An exposed β-strand poses a double chemical problem for a binder. Its backbone amides and carbonyls need hydrogen-bond partners once water is displaced, and the side chains around it, some greasy and some charged, need compatible neighbors. The site considered here, on a bacterial CooT family nickel-binding protein, combined such a strand with a short helical turn and the chain's N-terminus.

Target sequence: MCQSNVYFLKNGQEELFMKDVSLLKPGAEEGELYLEGILGEQKKIRAKIKELQLTEHKIILELV

Starting minibinder, 90 residues: GPLPVSITIVEDTNNIAKITIRDKNGNVRAQLDEPVVVTEADFLEIGDNLDRMAEAGDEEARARLAALVEKYPGLKPIQDEMDRVLAEMQ

All structures and binding effects below were computed, so they are plausible estimates and not measurements.

In the starting design, which served as the first running best, binder Ile7, Ile9 and Glu11 paired their backbones with target Leu54, Leu52 and Lys50, respectively. Beside this first strand, the binder's first helix placed Phe43 and Leu44 against target Ile49 and its neighbors.

V5T was predicted to leave binding about the same. In a binder loop, Val5 had only grazed target Thr55, whereas threonine formed a backbone hydrogen bond to it. Binder Glu11 meanwhile lost its salt bridge with target Lys48, perhaps offsetting the gain. The mutation was not kept.

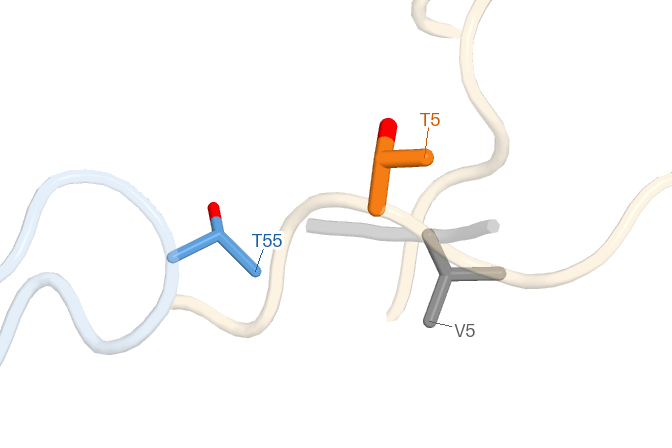
V5T near target Thr55, with the old side chain in gray, the new one in orange and target residues in blue. Only one of the repeated predictions is pictured each time, with dashes for its possible hydrogen bonds; the text counts only contacts that most of the models share.

With I9R, computed binding went down. Binder Ile9 had met target Leu52 through both backbone and side chain. The arginine variant could not be placed reliably, but a long, charged group probably suited these nonpolar surroundings poorly.

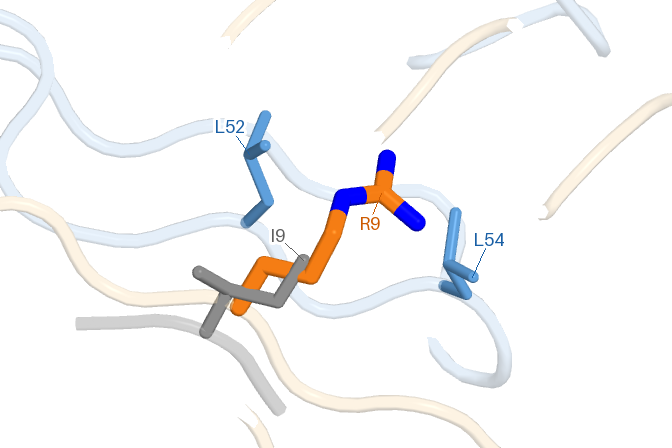
I9R with target Leu52 and Leu54.

I9E was predicted to destabilize the complex severely. Again, no dependable structure emerged to show what became of the pairing with target Leu52. Since charges of both signs were disfavored, the likely cost was stripping water from a charged group beside leucines.

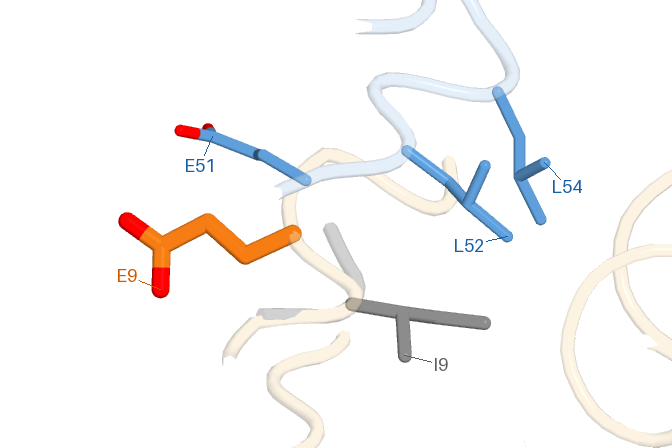
I9E laid onto the earlier design's pose, with target Glu51, Leu52 and Leu54.

The calculation disfavored I7N. On the same strand, binder Ile7 had rested against target Leu54 and paired with its backbone. The variant's placement was uncertain, though a small polar amide would plausibly cover a leucine less well.

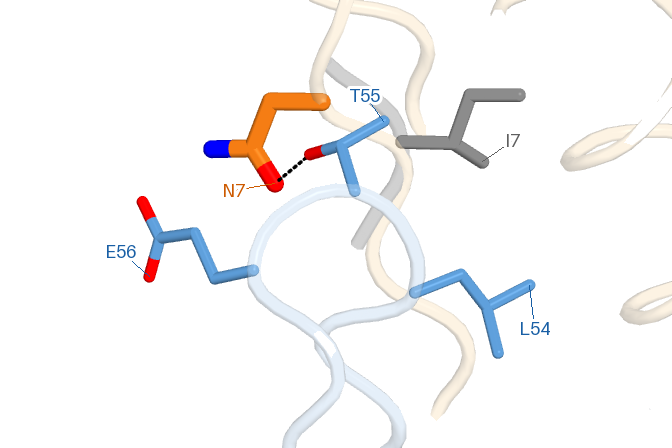
I7N with target Leu54, Thr55 and Glu56.

S6Y made no appreciable difference to computed binding. Binder Ser6, early in the strand, had contacted target Thr55, and tyrosine reached target Glu56 as well. The extra reach brought no evident benefit, and the starting design remained the running best.

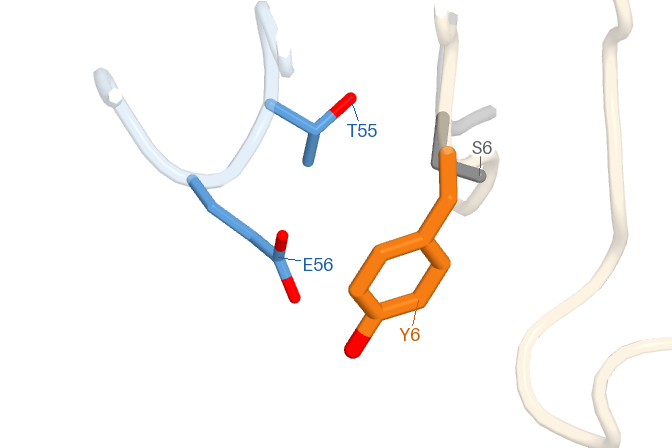
S6Y with target Thr55 and Glu56.

D51L was predicted to stabilize the complex and became the running best. In the binder helix, Asp51 had hydrogen-bonded to the backbone of target Cys2 while lying against target Leu54. Leucine gave up that bond and contacted target Leu54 and Thr55. Nearby contacts shifted too, with binder Ile9 reaching target Leu54 and binder Glu55 losing its packing against target Cys2. Putting hydrocarbon in place of a carboxylate beside a leucine apparently outweighed the lost bond.

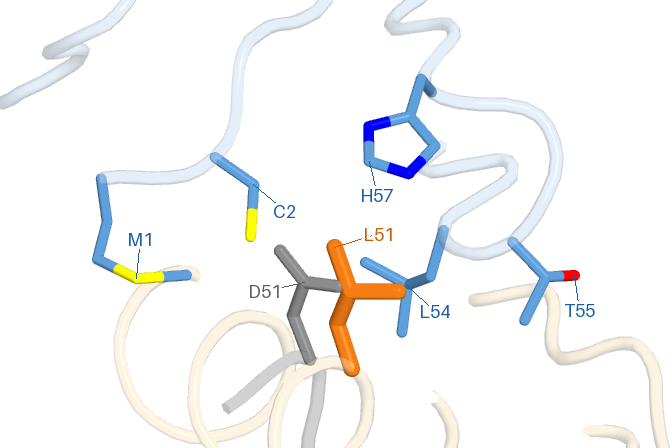
D51L with target Met1, Cys2, Leu54, Thr55 and His57.

E55Q was expected to hurt. In the new running best, Glu55 of the binder helix hydrogen-bonded to target His57, whereas glutamine only brushed target Cys2 and His57. The two side chains are similar in size, which suggested that the carboxylate was the better partner for histidine.

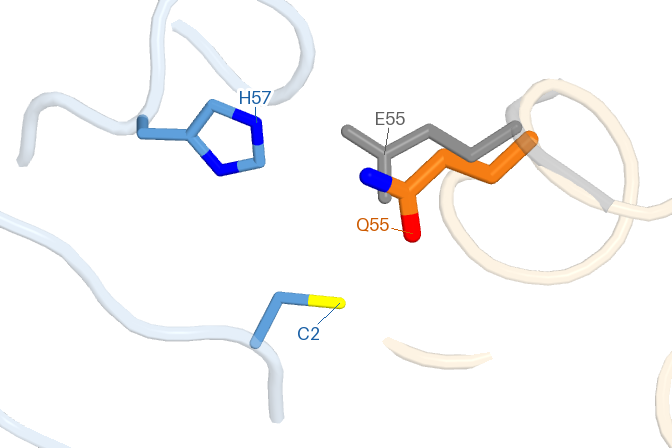
E55Q with target Cys2 and His57.

I9L sent computed binding sharply up and was carried forward with D51L. Like isoleucine, binder Leu9 paired with the backbone of target Leu52 and lay against target Leu52 and Leu54. The only added contact was between binder Glu11 and target Ile49, which hardly explained so large a gain. Leucine branches farther from the backbone and may simply have fitted the space better.

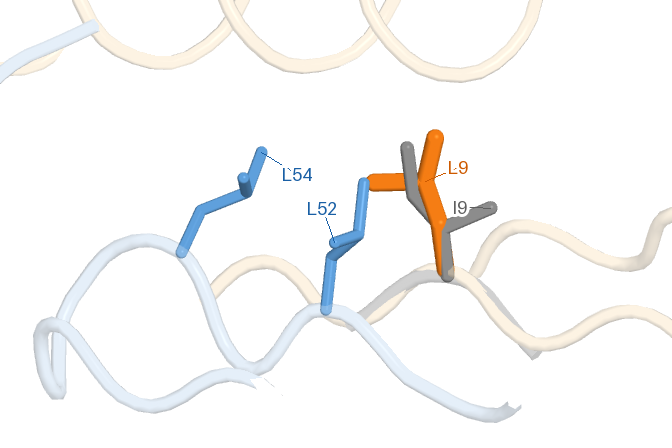
I9L with target Leu52 and Leu54.

S6T was predicted to be harmful. Binder Ser6 by now only skimmed target Thr55, and threonine made similarly faint contact with target Thr55 and Glu56. Binder Glu11 lost its contact with target Ile49, but nothing at the mutated position clearly explained the decline.

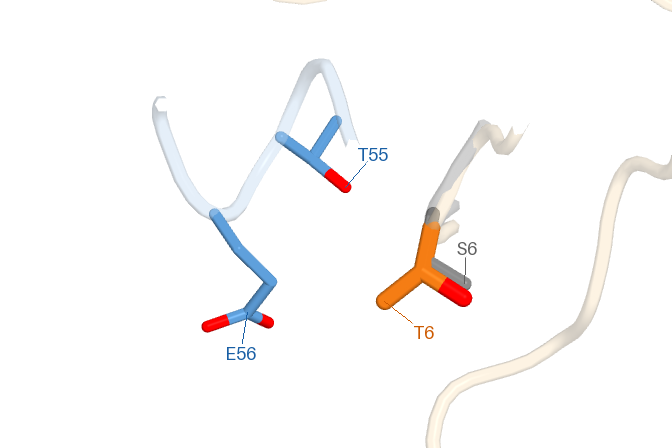
S6T with target Thr55 and Glu56.

L44W was strongly disfavored by the calculation. From the binder helix, Leu44 had nestled against target Leu24 and Ile49. Tryptophan kept both, reached target Leu52 and Ile59, and hydrogen-bonded to the backbone of target Leu24, while binder Glu11 lost touch with target Ile49. The large ring may have crowded the interface, a reminder that added contacts need not mean a better fit.

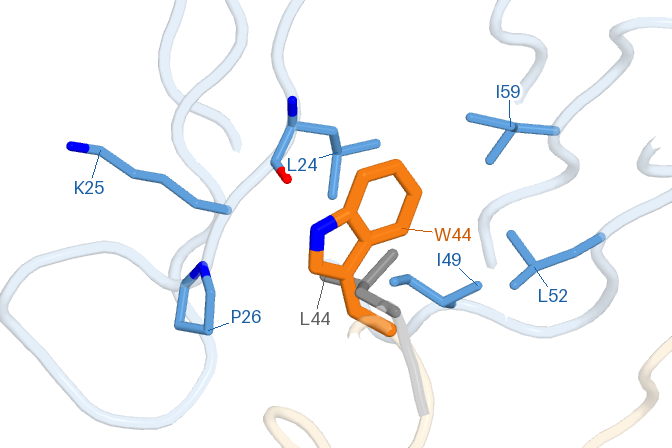
L44W with target Leu24, Lys25, Pro26, Ile49, Leu52 and Ile59.

For L9F+D12E, computed binding fell steeply. Binder Phe9 retained its backbone pairing and side-chain contact with target Leu52 but lost target Leu54. Farther along the strand, binder Asp12 had grazed target Lys48, and Glu12 found no consistent partner. Binder Glu11 and Asn15 also lost their polar links to that lysine, and new contacts with target Met1 and His57 did not compensate. A poorly fitting ring was one possible cause, but neither mutation was tested alone.

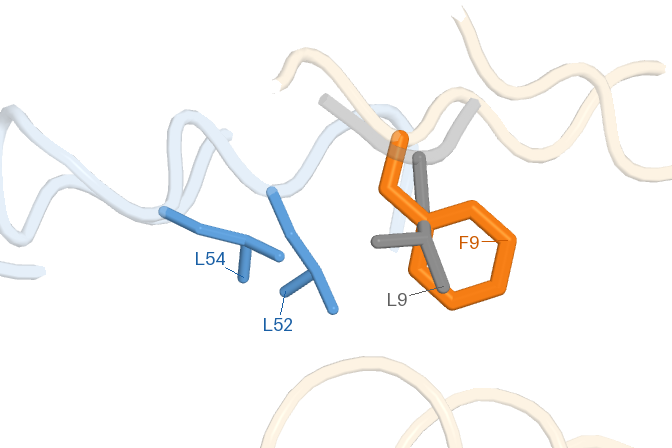
L9F with target Leu52 and Leu54.

E11L+A54L was predicted to be helpful, and both mutations entered the running best. Binder Leu11 kept the backbone pairing with target Lys50 but lacked the glutamate's salt bridge to target Lys48 and its contact with target Ile49. In the binder helix, Ala54 had no regular partner, while its leucine replacement lightly touched target Thr55. Target Lys48 also lost its salt bridge with binder Glu40 and gained a backbone hydrogen bond from binder Asp12. These contacts did not readily explain the gain, and the credit belonged to the pair.

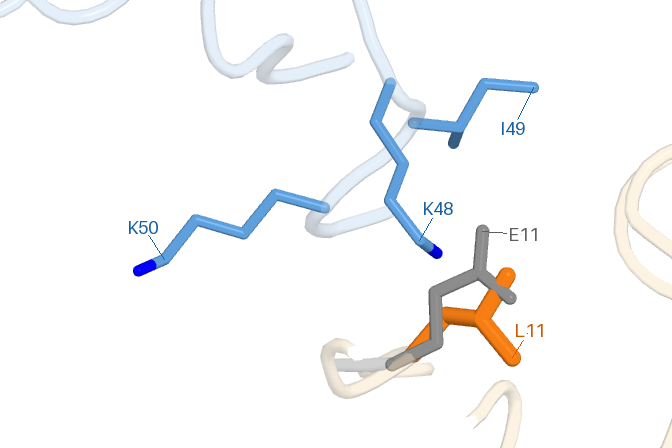
E11L with target Lys48, Ile49 and Lys50.

L3Q was predicted to be harmless, but offered no gain and was not retained. Leucine and glutamine both lay against target Thr55, suggesting that this binder loop position did not require a purely nonpolar side chain.

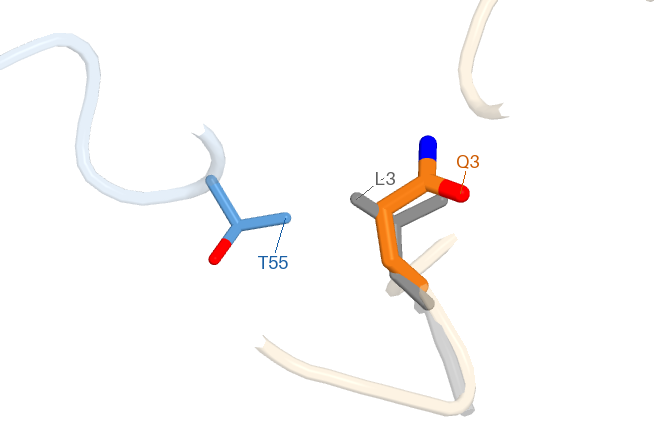
L3Q with target Thr55.

L44R was expected to hurt badly. Binder Leu44 now contacted target Leu24, Ile49 and Leu52, of which arginine kept only Ile49. Binder Glu40 also lost its hydrogen bond to the backbone of target Ile49. A bulky, charged side chain in this hydrophobic patch probably disturbed the seating of the helix.

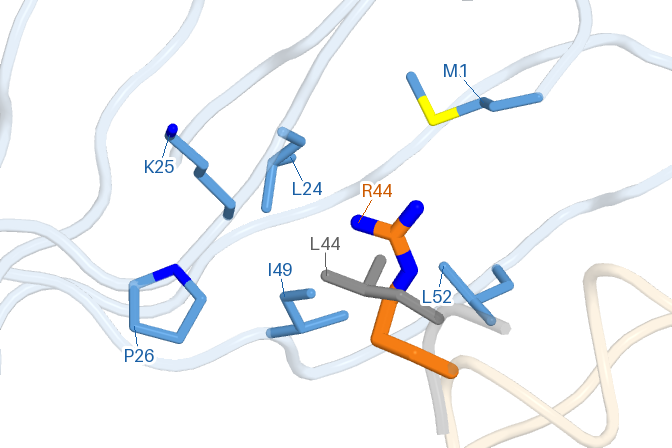
L44R with target Met1, Leu24, Lys25, Pro26, Ile49 and Leu52.

With S6R, computed binding held steady, and the running best was unchanged. Binder Arg6 formed a salt bridge with target Glu56 where serine had only brushed target Thr55. An ion pair at the rim of an interface often earns little because water competes for both charges, and that may have applied here.

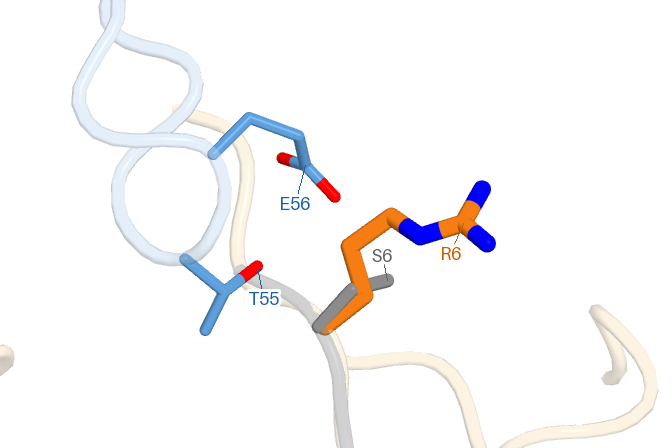
S6R with target Thr55 and Glu56.

The calculation neither favored nor disfavored L11A. Alanine preserved the backbone pairing with target Lys50, although binder Asp12 lost its hydrogen bond to target Lys48. The bulk of binder Leu11 thus appeared dispensable, but it stayed in the running best.

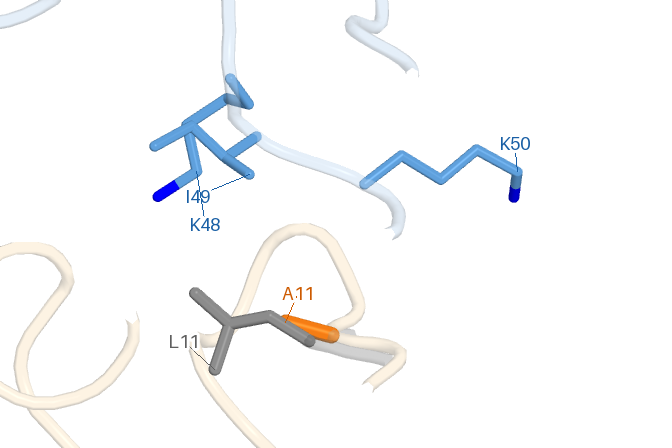
L11A with target Lys48, Ile49 and Lys50.

I7Y+L51P was predicted to destabilize the complex greatly. Binder Tyr7 retained the isoleucine's contacts with target Leu54 and Thr55. Binder Leu51 had touched target Cys2, Leu54 and Thr55, of which proline kept only Leu54, and binder Leu3, Leu44 and Leu50 also lost contacts. Proline lacks a backbone NH and may have distorted the helix, though a cost from tyrosine could not be excluded.

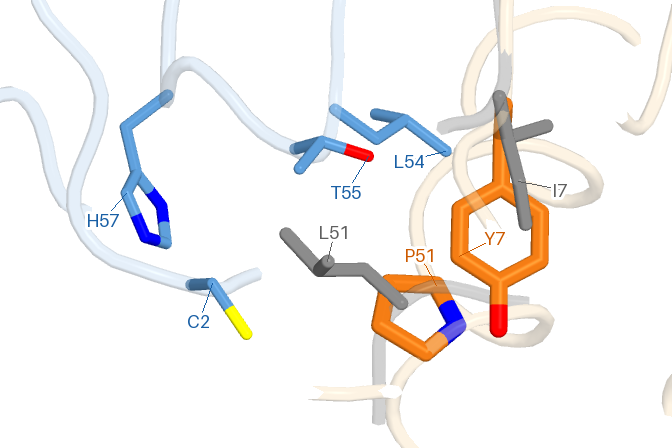
I7Y+L51P with target Cys2, Leu54, Thr55 and His57.

L44V was expected neither to help nor to hurt, and was not adopted. Valine made only light contact with target Met1 and with target Leu24, Ile49 and Leu52, where leucine had sat closely. Set beside the tryptophan and arginine variants, this suggested that the patch tolerated underfilling much better than extra bulk or charge.

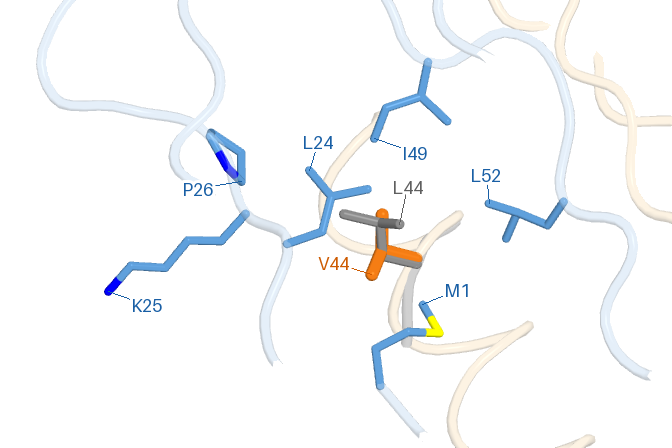
L44V with target Met1, Leu24, Lys25, Pro26, Ile49 and Leu52.

G47M drove computed binding far down. In the binder helix, Gly47 had scarcely reached target Leu52 and Leu54. Methionine pressed against both, but binder Leu44 lost target Leu52 and binder Asp12 lost its bond to target Lys48. Glycine's lack of a side chain probably allowed the helix to approach closely.

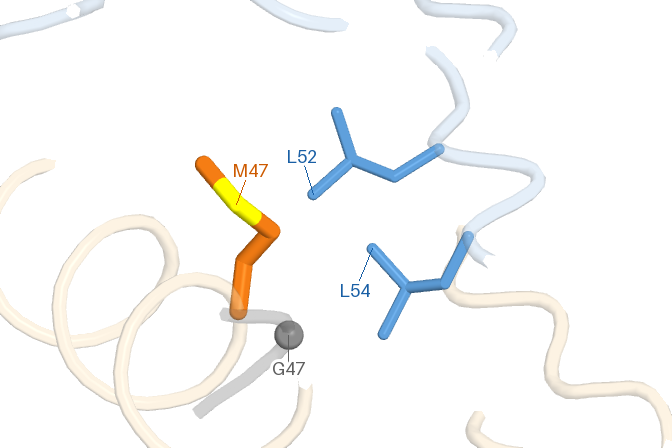
G47M with target Leu52 and Leu54.

The best design overall carried I9L+E11L+D51L+A54L. Its predicted binding was far better than that of the start, and its interface was modelled with confidence.

Final sequence: GPLPVSITLVLDTNNIAKITIRDKNGNVRAQLDEPVVVTEADFLEIGDNLLRMLEAGDEEARARLAALVEKYPGLKPIQDEMDRVLAEMQ

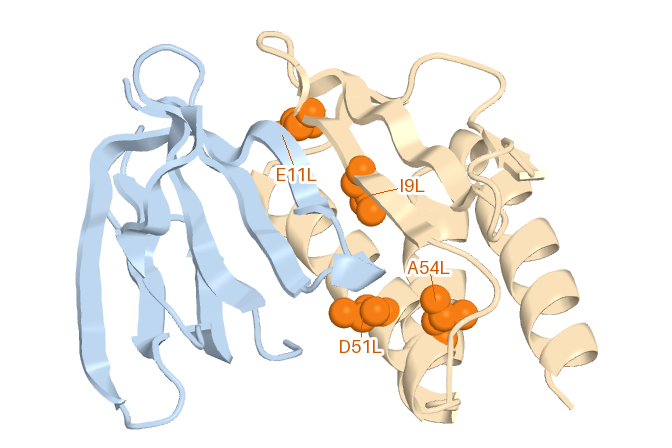
The whole final complex, with the target in pale blue, the binder in pale orange and side chains that differ from the start as orange spheres.

Taken together, the predictions favored a binder strand whose positions 7, 9 and 11 paired with the backbones of target Leu54, Leu52 and Lys50, backed by a helix covering the adjacent hydrophobic surface. The preferred binder side chains there were aliphatic and moderate in size: isoleucine at 7, leucine at 9 and 51, and leucine or valine at 44. Binder Gly47 appeared to supply room, and binder Glu55 a partner for target His57. Binder Glu40 and Phe43 contacted target Ile49 but were never varied, while binder positions 3, 5 and 6 offered no gain from the substitutions tried.

The calculation disfavored charge at binder position 9, a polar amide at 7, threonine at 6, loss of the carboxylate at 55, and bulky replacements at 44 or 47. Aromatic rings at binder positions 7 and 9 and proline at 51 were also suspect, though seen only in double mutations. Overall, the predictions favored a well-fitted nonpolar core over simply adding contacts.